The target is HisH, the glutaminase subunit of bacterial imidazole glycerol phosphate synthase, an enzyme of histidine biosynthesis. Its site combines a short strand, the following loop and helix, and a neighbouring helical stretch. The binder is a nanobody, numbered sequentially along its chain. All structures and binding outcomes here come from computation, and none has been measured.

Target sequence: MMIAIIDYNSGNVGSVKNAVERLGFECIVTANAKMILEAEKVIFPGQGRAGSSMEQMKATGLDKVIKSIKNPFLGICLGMQLLSDFSEEDSTKGLSVIEGSVERLDVDLKVPHIGWNKVSLRKIDPLMKGVQDGSFFYFAHSYYFKAKLQNEVAVTNYGRCFASVVHKDNFYGVQFHPEKSGSSGEQLLNNFLNL

Starting nanobody: QVQLQESGGGLVQAGGSLRLSCAASGQTSRILVVGWFRQAPGKEREFVALIIFKGGSTYYADSVQGRFTISRDNAETTVYLQMNSLKPEDTAVYYCAAVLTNDDNPNGLWSYWGQGTQVTVSS

In silico complex, binder last:
Amino acid sequence: MMIAIIDYNSGNVGSVKNAVERLGFECIVTANAKMILEAEKVIFPGQGRAGSSMEQMKATGLDKVIKSIKNPFLGICLGMQLLSDFSEEDSTKGLSVIEGSVERLDVDLKVPHIGWNKVSLRKIDPLMKGVQDGSFFYFAHSYYFKAKLQNEVAVTNYGRCFASVVHKDNFYGVQFHPEKSGSSGEQLLNNFLNL
Amino acid sequence: QVQLQESGGGLVQAGGSLRLSCAASGQTSRILVVGWFRQAPGKEREFVALIIFKGGSTYYADSVQGRFTISRDNAETTVYLQMNSLKPEDTAVYYCAAVLTNDDNPNGLWSYWGQGTQVTVSS
Repeated sequence: MMIAIIDYNSGNVGSVKNAVERLGFECIVTANAKMILEAEKVIFPGQGRAGSSMEQMKATGLDKVIKSIKNPFLGICLGMQLLSDFSEEDSTKGLSVIEGSVERLDVDLKVPHIGWNKVSLRKIDPLMKGVQDGSFFYFAHSYYFKAKLQNEVAVTNYGRCFASVVHKDNFYGVQFHPEKSGSSGEQLLNNFLNL
Repeated sequence: QVQLQESGGGLVQAGGSLRLSCAASGQTSRILVVGWFRQAPGKEREFVALIIFKGGSTYYADSVQGRFTISRDNAETTVYLQMNSLKPEDTAVYYCAAVLTNDDNPNGLWSYWGQGTQVTVSS
């Protein structure tokens, strides 16, 4: 089984790659369409800012290749947010694969939201199998995904309630960093890799 | 290896139509995706359209959606770009590009390129 981790620029993909390999899966870090389309699972951590990331993808057609994927796809942090219709970050049109918009956290708490926080389950989903309601995951973000209710798998409260896990068709997204979230993060990644 | 040859470019008035062809030779049974790109003078090359051979799914840049259609023939060796309702801003050199199922290069989305065909849309 081959797992593709999409990487435009060297960033935090090393942590994701290490987490996948620790779970016993082979993976490749790539931007190549063949490797992405042939992969049995695809992970998109996202890198940099929403605007520049979408510009780079559109210039090569990678945004369209991603939209064509039929195998399970996991967007992490920025990678989740780019699945939306629109992001306030850089006023960016997203991939439009999961309905909703990304908005800046406007809360009376420290922004960015950095640290461990609870993830509250809203529905049964294969991604969250064996992950207990209220489990803690590591967050580091200034924007949040305002998702449609039918696509919300889990939510988190940080001065405002927002989708921390979304799922539509073959596309999954998580706002937190499962690769940095201990045993709960490992369980979630293992669930994704075994879909 | 695959070789790509574009044809069908030319001069056309705004509102007109052109049909570009991308003829593939060599290891054509290994083609996974074909895309069209364009590059206007002084600008960077930009994505136009792609077709995924398995299943036949097609995708377009926002700027051409509804005006351009990518397709391929029944022999599956030629990919077409039908360009309708052409505008002066569509003026560019158009390139086709391909990715094969045996592509070993992890670094580039598109591995094989044609030499391009000029499309000029006069106002």

The starting model engages the target through all three CDR loops and framework residues including Phe37, Phe47 and Asp62. Each design is made from, and compared with, the best design so far.

## Design 1: G108T

G108T replaces a CDR3 glycine whose backbone forms a hydrogen bond with target Asn32. Predicted binding is improved, and the mutation is carried forward. Thr108 keeps that bond and adds no contact, while binder Leu109 loses touch with target Gly61. The contacts do not explain the gain, although a β-branched residue may restrain a loop that glycine leaves flexible.

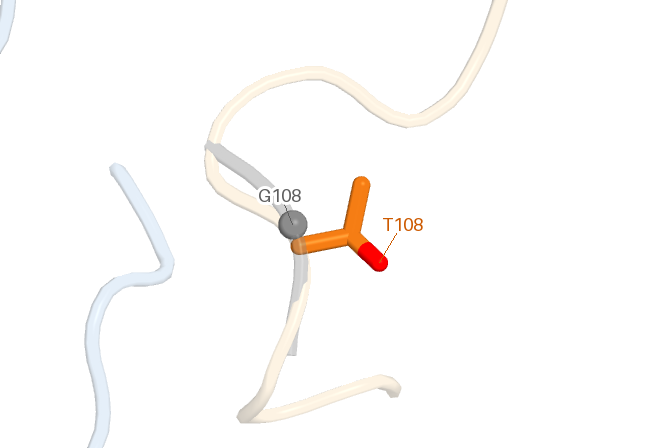
G108T in close-up, with the old side chain gray and the new one orange; target residues, blue in these views, are too distant to appear here. Throughout, dashed lines are the polar contacts of just the one model drawn; the text goes by what most predictions agree on, which may be fewer bonds.

## Design 2: L50P

In CDR2, L50P changes a leucine that lies against target Lys64. This design is predicted to bind much worse and is dropped. It cannot be placed reliably on the target, so its contacts are unknown. Proline lacks a backbone NH and may distort the strand that supports CDR2.

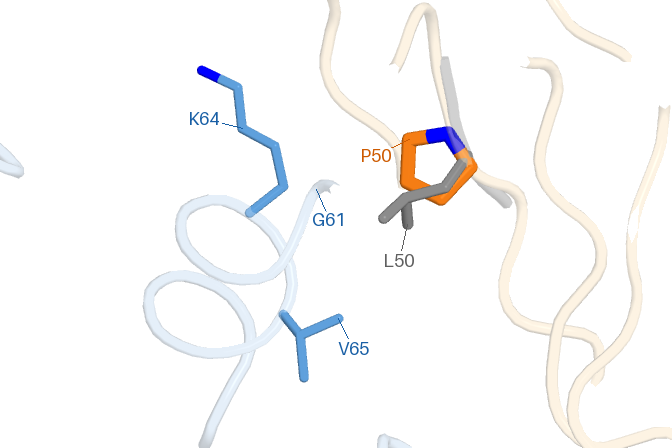
L50P overlaid on the earlier design's pose, with target Gly61, Lys64 and Val65.

## Design 3: L32W

Leu32 of CDR1 rests on Lys34 and Leu37 of the target helix, and L32W enlarges it. Predicted affinity decreases sharply, so leucine stays. The binding geometry becomes uncertain, possibly because the rigid indole ring is too bulky to fit against this helix.

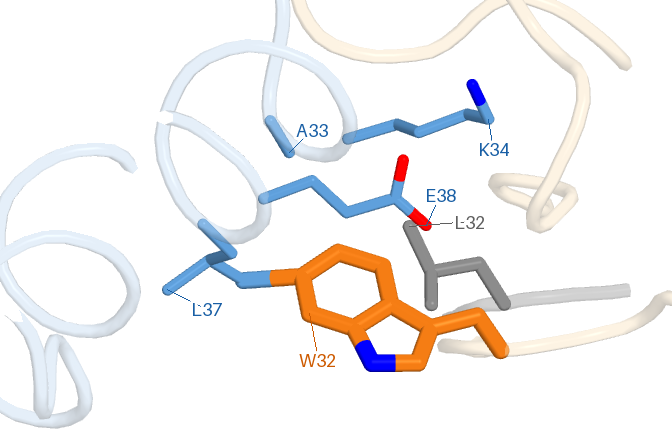
L32W beside target Ala33, Lys34, Leu37 and Glu38.

## Design 4: T101L

T101L alters a CDR3 threonine that only grazes target Lys34 and Glu38. The modelled interface deteriorates greatly, and the mutation is discarded. No dependable pose emerges. A larger, nonpolar side chain may sit poorly beside these charged residues, or the loop may need threonine to hold its shape.

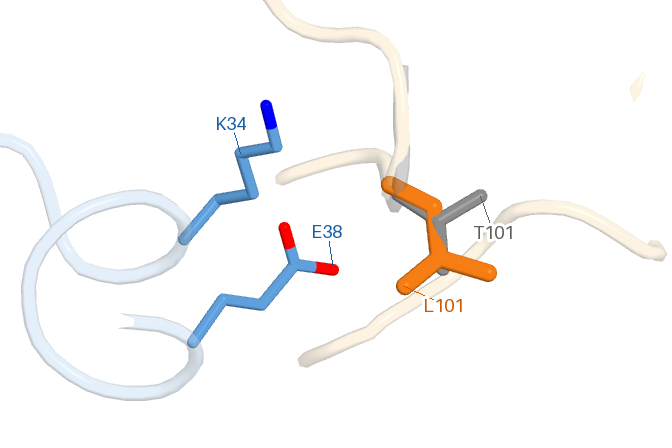
T101L near target Lys34 and Glu38.

## Design 5: W110N

The side chain of CDR3 Trp110 donates a hydrogen bond to the backbone of target Thr60. W110N, which substitutes a small amide, is predicted to diminish binding severely and is not kept. The model leaves the nanobody's placement in doubt. Asparagine is also a donor, but it probably lacks the reach of tryptophan and the bulk to support the loop.

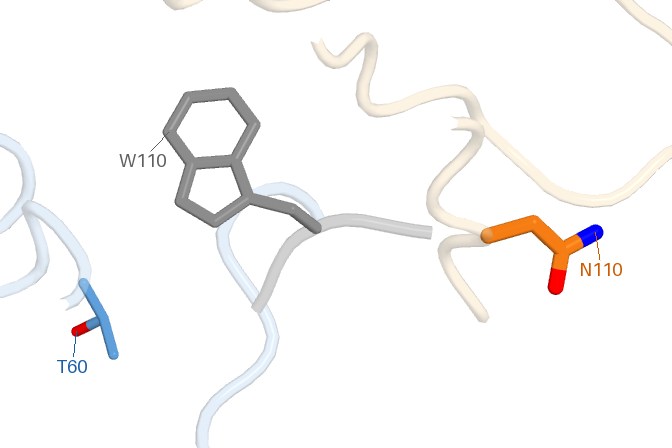
W110N superimposed on the earlier design's pose, with target Thr60.

## Design 6: V33Q

V33Q changes a CDR1 valine in marginal contact with target Leu37. Predicted binding is greatly reduced, and valine is retained. The variant has no well-defined position on the target. So slight a contact hardly accounts for the loss; valine may instead brace the binder's own loops in a way that long, polar glutamine cannot.

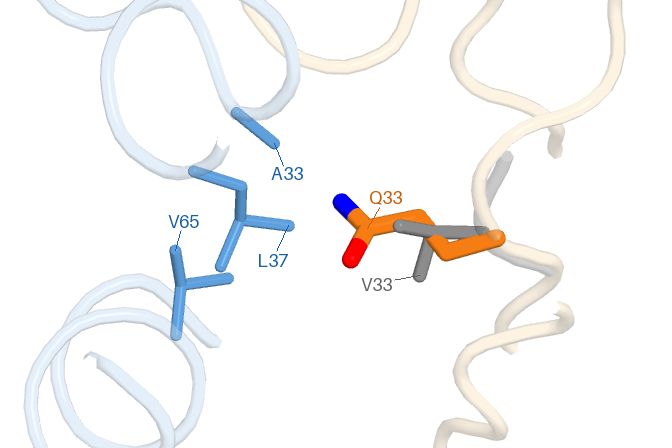
V33Q laid over the earlier design's pose, with target Ala33, Leu37 and Val65.

## Design 7: L109V

Leu109 of CDR3 sits among target Ala31, Asn32, Ala33, Thr60 and Leu62, and L109V shortens it. Predicted affinity increases substantially, making this the best design so far. Val109 still touches Ala31 and Thr60 and now forms a backbone-to-backbone hydrogen bond with Ala33. The backbone of binder Thr101 also gains a bond to target Lys34. The smaller side chain may let CDR3 settle more favorably against the start of the helix.

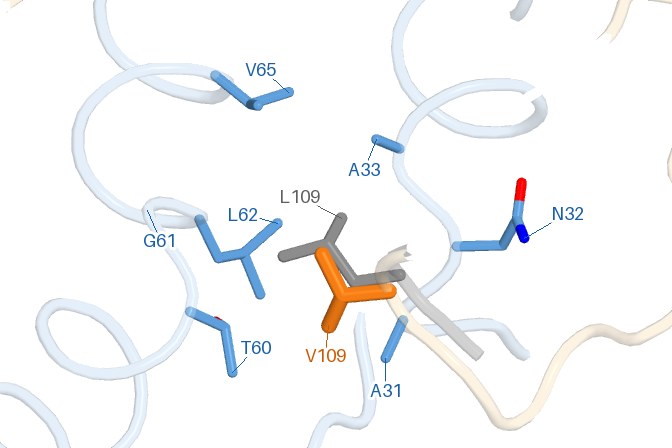
L109V among target Ala31, Asn32, Ala33, Thr60, Gly61, Leu62 and Val65.

## Design 8: Y59L

Y59L removes the aromatic ring of CDR2 Tyr59, which lies across target Lys64 and Ser68. The result is predicted to bind far worse and is set aside. Its pose is too uncertain for contacts to be assigned. Tyrosine plausibly offers a flat face to the lysine's aliphatic chain and a polar edge to its surroundings, a combination that leucine lacks.

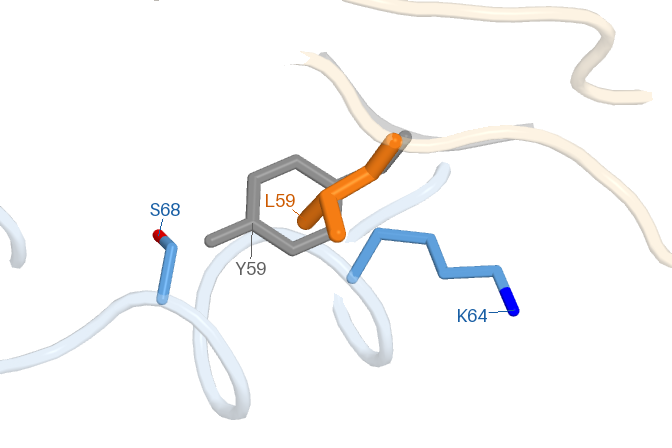
Y59L next to target Lys64 and Ser68.

## Design 9: P106T

P106T replaces a CDR3 proline that contacts target Ile28, Thr30 and Met35, with backbone hydrogen bonds to Thr30 and Ala31. The modelled interface improves, and the mutation is adopted. Thr106 trades those contacts for a side-chain hydrogen bond to target Asn32, while binder Asn105 loses its backbone bond to that residue. The new hydroxyl, or release of proline's backbone constraint, may outweigh the losses.

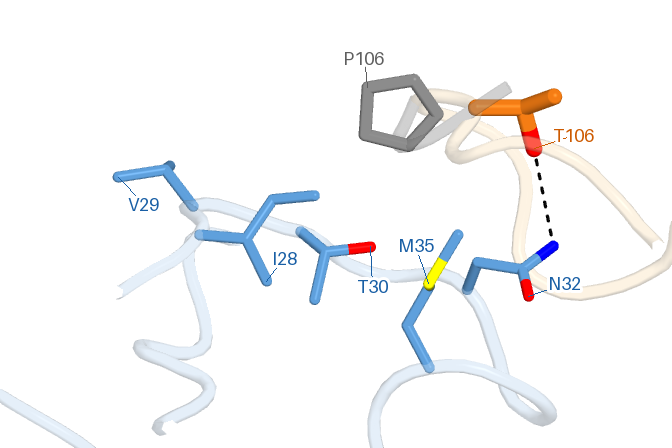
P106T with target Ile28, Val29, Thr30, Asn32 and Met35.

## Design 10: N105H

Asn105 of CDR3 now lies against target Ile28 and Met35 and forms hydrogen bonds with Thr30 and the Val29 backbone. With N105H, predicted binding is essentially unchanged, so asparagine stays. His105 merely brushes Asn32 and Met35, while binder Asp103 comes to rest against target Lys34. That contact may compensate, and the asparagine's bonds appear not to be indispensable.

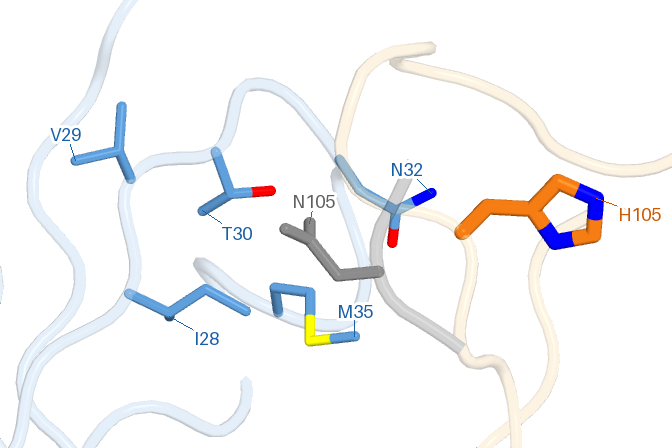
N105H with target Ile28, Val29, Thr30, Asn32 and Met35.

## Design 11: D104T

D104T neutralizes a CDR3 aspartate at the fringe of the interface, just within reach of target Met35. It is predicted to boost binding and joins the best design so far. Thr104 touches Met35 just as lightly, so the contacts offer no explanation. Removing a charge adjacent to binder Asp103 might ease repulsion within the loop.

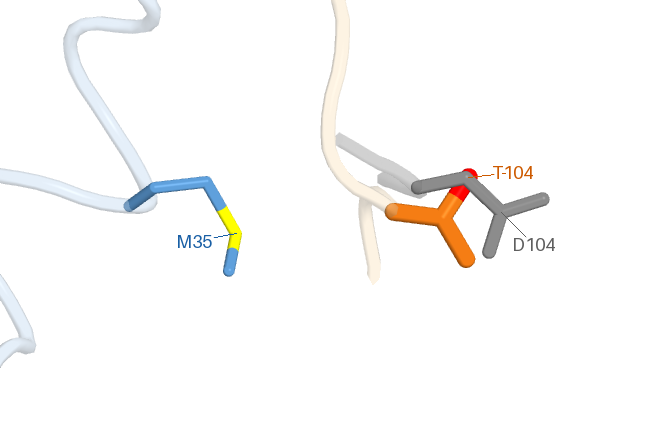
D104T near target Met35.

## Design 12: V109L

V109L restores the original CDR3 leucine in place of a valine that contacts target Ala31 and Thr60 and bonds to the Ala33 backbone. Predicted affinity decreases, and valine is kept. Leu109 preserves the Ala33 bond and touches Asn32, Ala33, Thr60, Gly61, Leu62 and Val65, while binder residues 105 and 106 regain backbone bonds to the target. However, binder Thr101 and Asp103 lose their backbone bonds to Lys34, and binder Leu32 loses Glu38. As in design 7, valine's advantage coincides with hydrogen bonding to Lys34, which may matter more than extensive packing at position 109.

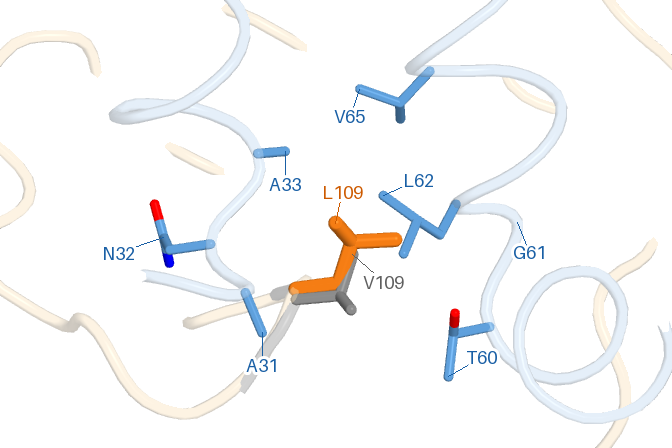
V109L among target Ala31, Asn32, Ala33, Thr60, Gly61, Leu62 and Val65.

## Design 13: L100D

L100D puts a negative charge in CDR3 where leucine makes only glancing contact with target Lys34. Predicted binding is reduced, and the mutation is not retained. Asp100 stays just as peripheral and forms no salt bridge. Binder residues 103, 105 and 106 gain contacts with target Asn32 or Ile28, but binder Leu32 loses Leu37 and Glu38, and framework Phe47 loses a backbone bond to target Ala59. The charge may rearrange CDR3 and shift the whole nanobody.

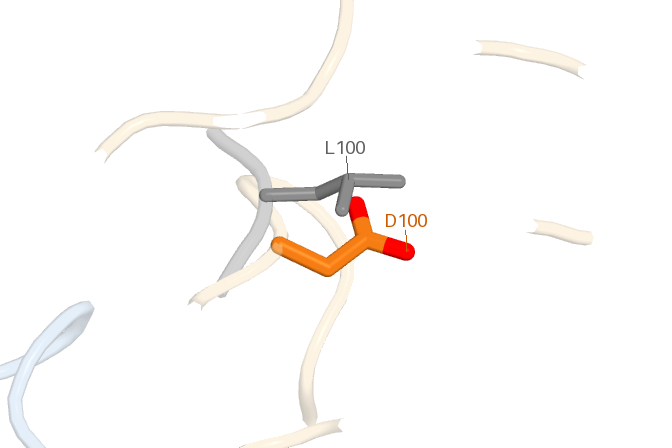
L100D in close-up, with no target residue near enough to be drawn.

## Design 14: V99T

Val99 of CDR3 nestles against target Ala33 and Lys34, and V99T swaps one of its methyl groups for a hydroxyl. The modelled interface deteriorates markedly, so valine remains. Thr99 scarcely reaches either residue. Binder Asn105 loses its hold on Ile28, Val29 and Thr30, despite new contacts from its backbone to Asn32 and from binder Thr106 to Ile28 and Thr30. Since valine and threonine have similar shapes, this spot probably needs a nonpolar surface.

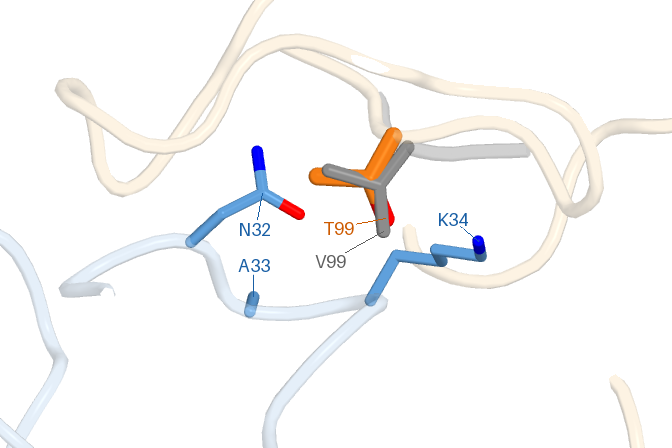
V99T beside target Asn32, Ala33 and Lys34.

## Design 15: N105V

N105V removes the CDR3 amide that bonds to target Val29 and Thr30, from a residue that also contacts Ile28 and Met35. This design is predicted to bind worse and is not adopted. Val105 keeps the packing but loses the hydrogen bonds. Histidine also lacked those bonds and was tolerated, albeit before D104T, so the cost may come from valine's nonpolar character or β-branching.

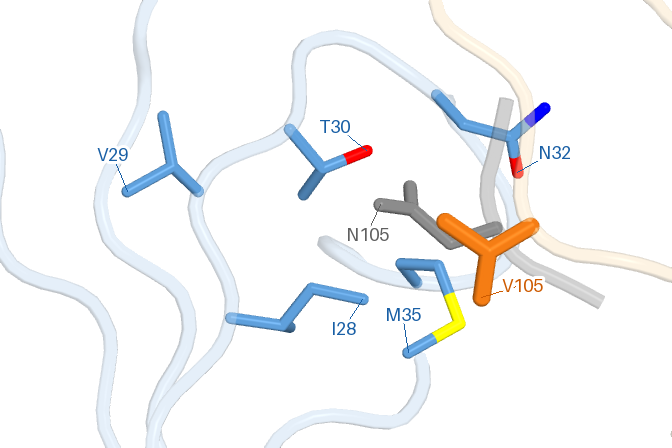
N105V with target Ile28, Val29, Thr30, Asn32 and Met35.

## What the predictions favor

The best design overall is design 11, which carries D104T, P106T, G108T and L109V, all in CDR3. It is predicted to bind far better than the starting nanobody, and its interface is modelled with confidence.

Final nanobody: QVQLQESGGGLVQAGGSLRLSCAASGQTSRILVVGWFRQAPGKEREFVALIIFKGGSTYYADSVQGRFTISRDNAETTVYLQMNSLKPEDTAVYYCAAVLTNDTNTNTVWSYWGQGTQVTVSS

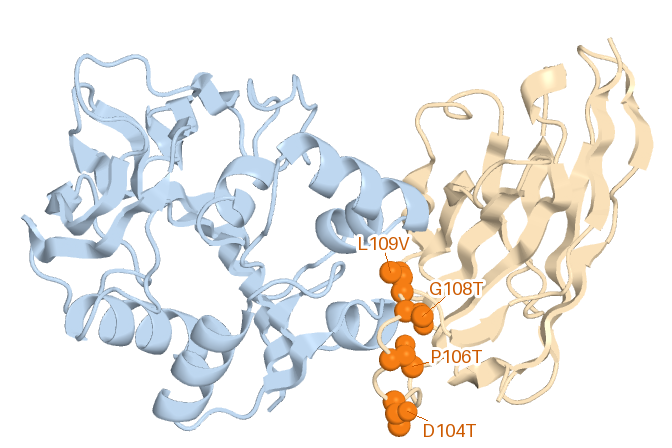
The final complex, with the target pale blue, the binder pale orange and the side chains that differ from the start as orange spheres.

The predictions favor a CDR3 that forms hydrogen bonds along target residues 29 to 34. Asn32 is a hub, engaged by the hydroxyls of binder Thr106 and Ser111 and the backbone of Thr108. Compact Val109 is preferred to leucine and accompanies backbone bonds from Thr101 and Asp103 to target Lys34. Position 105 suits a polar residue, asparagine or histidine, and position 104 favors threonine over aspartate.

The target helix bearing Ala33, Lys34 and Leu37 is best met by modest aliphatic side chains, binder Leu32 and Val99. The stretch from Thr60 to Ser68 is met by the aromatic residues Phe37, Phe47, Tyr59 and Trp110, of which the last two were tested and resisted replacement. Binder Tyr60 adds a backbone bond to target Lys64, and Asp62 a salt bridge with Lys93, though neither was varied.

The models disfavor added bulk at binder positions 32, 101 and 109, polar or charged replacements at 33, 99 and 100, proline at 50 and valine at 105. Even residues with little target contact can matter, and more contacts do not by themselves mean better predicted binding.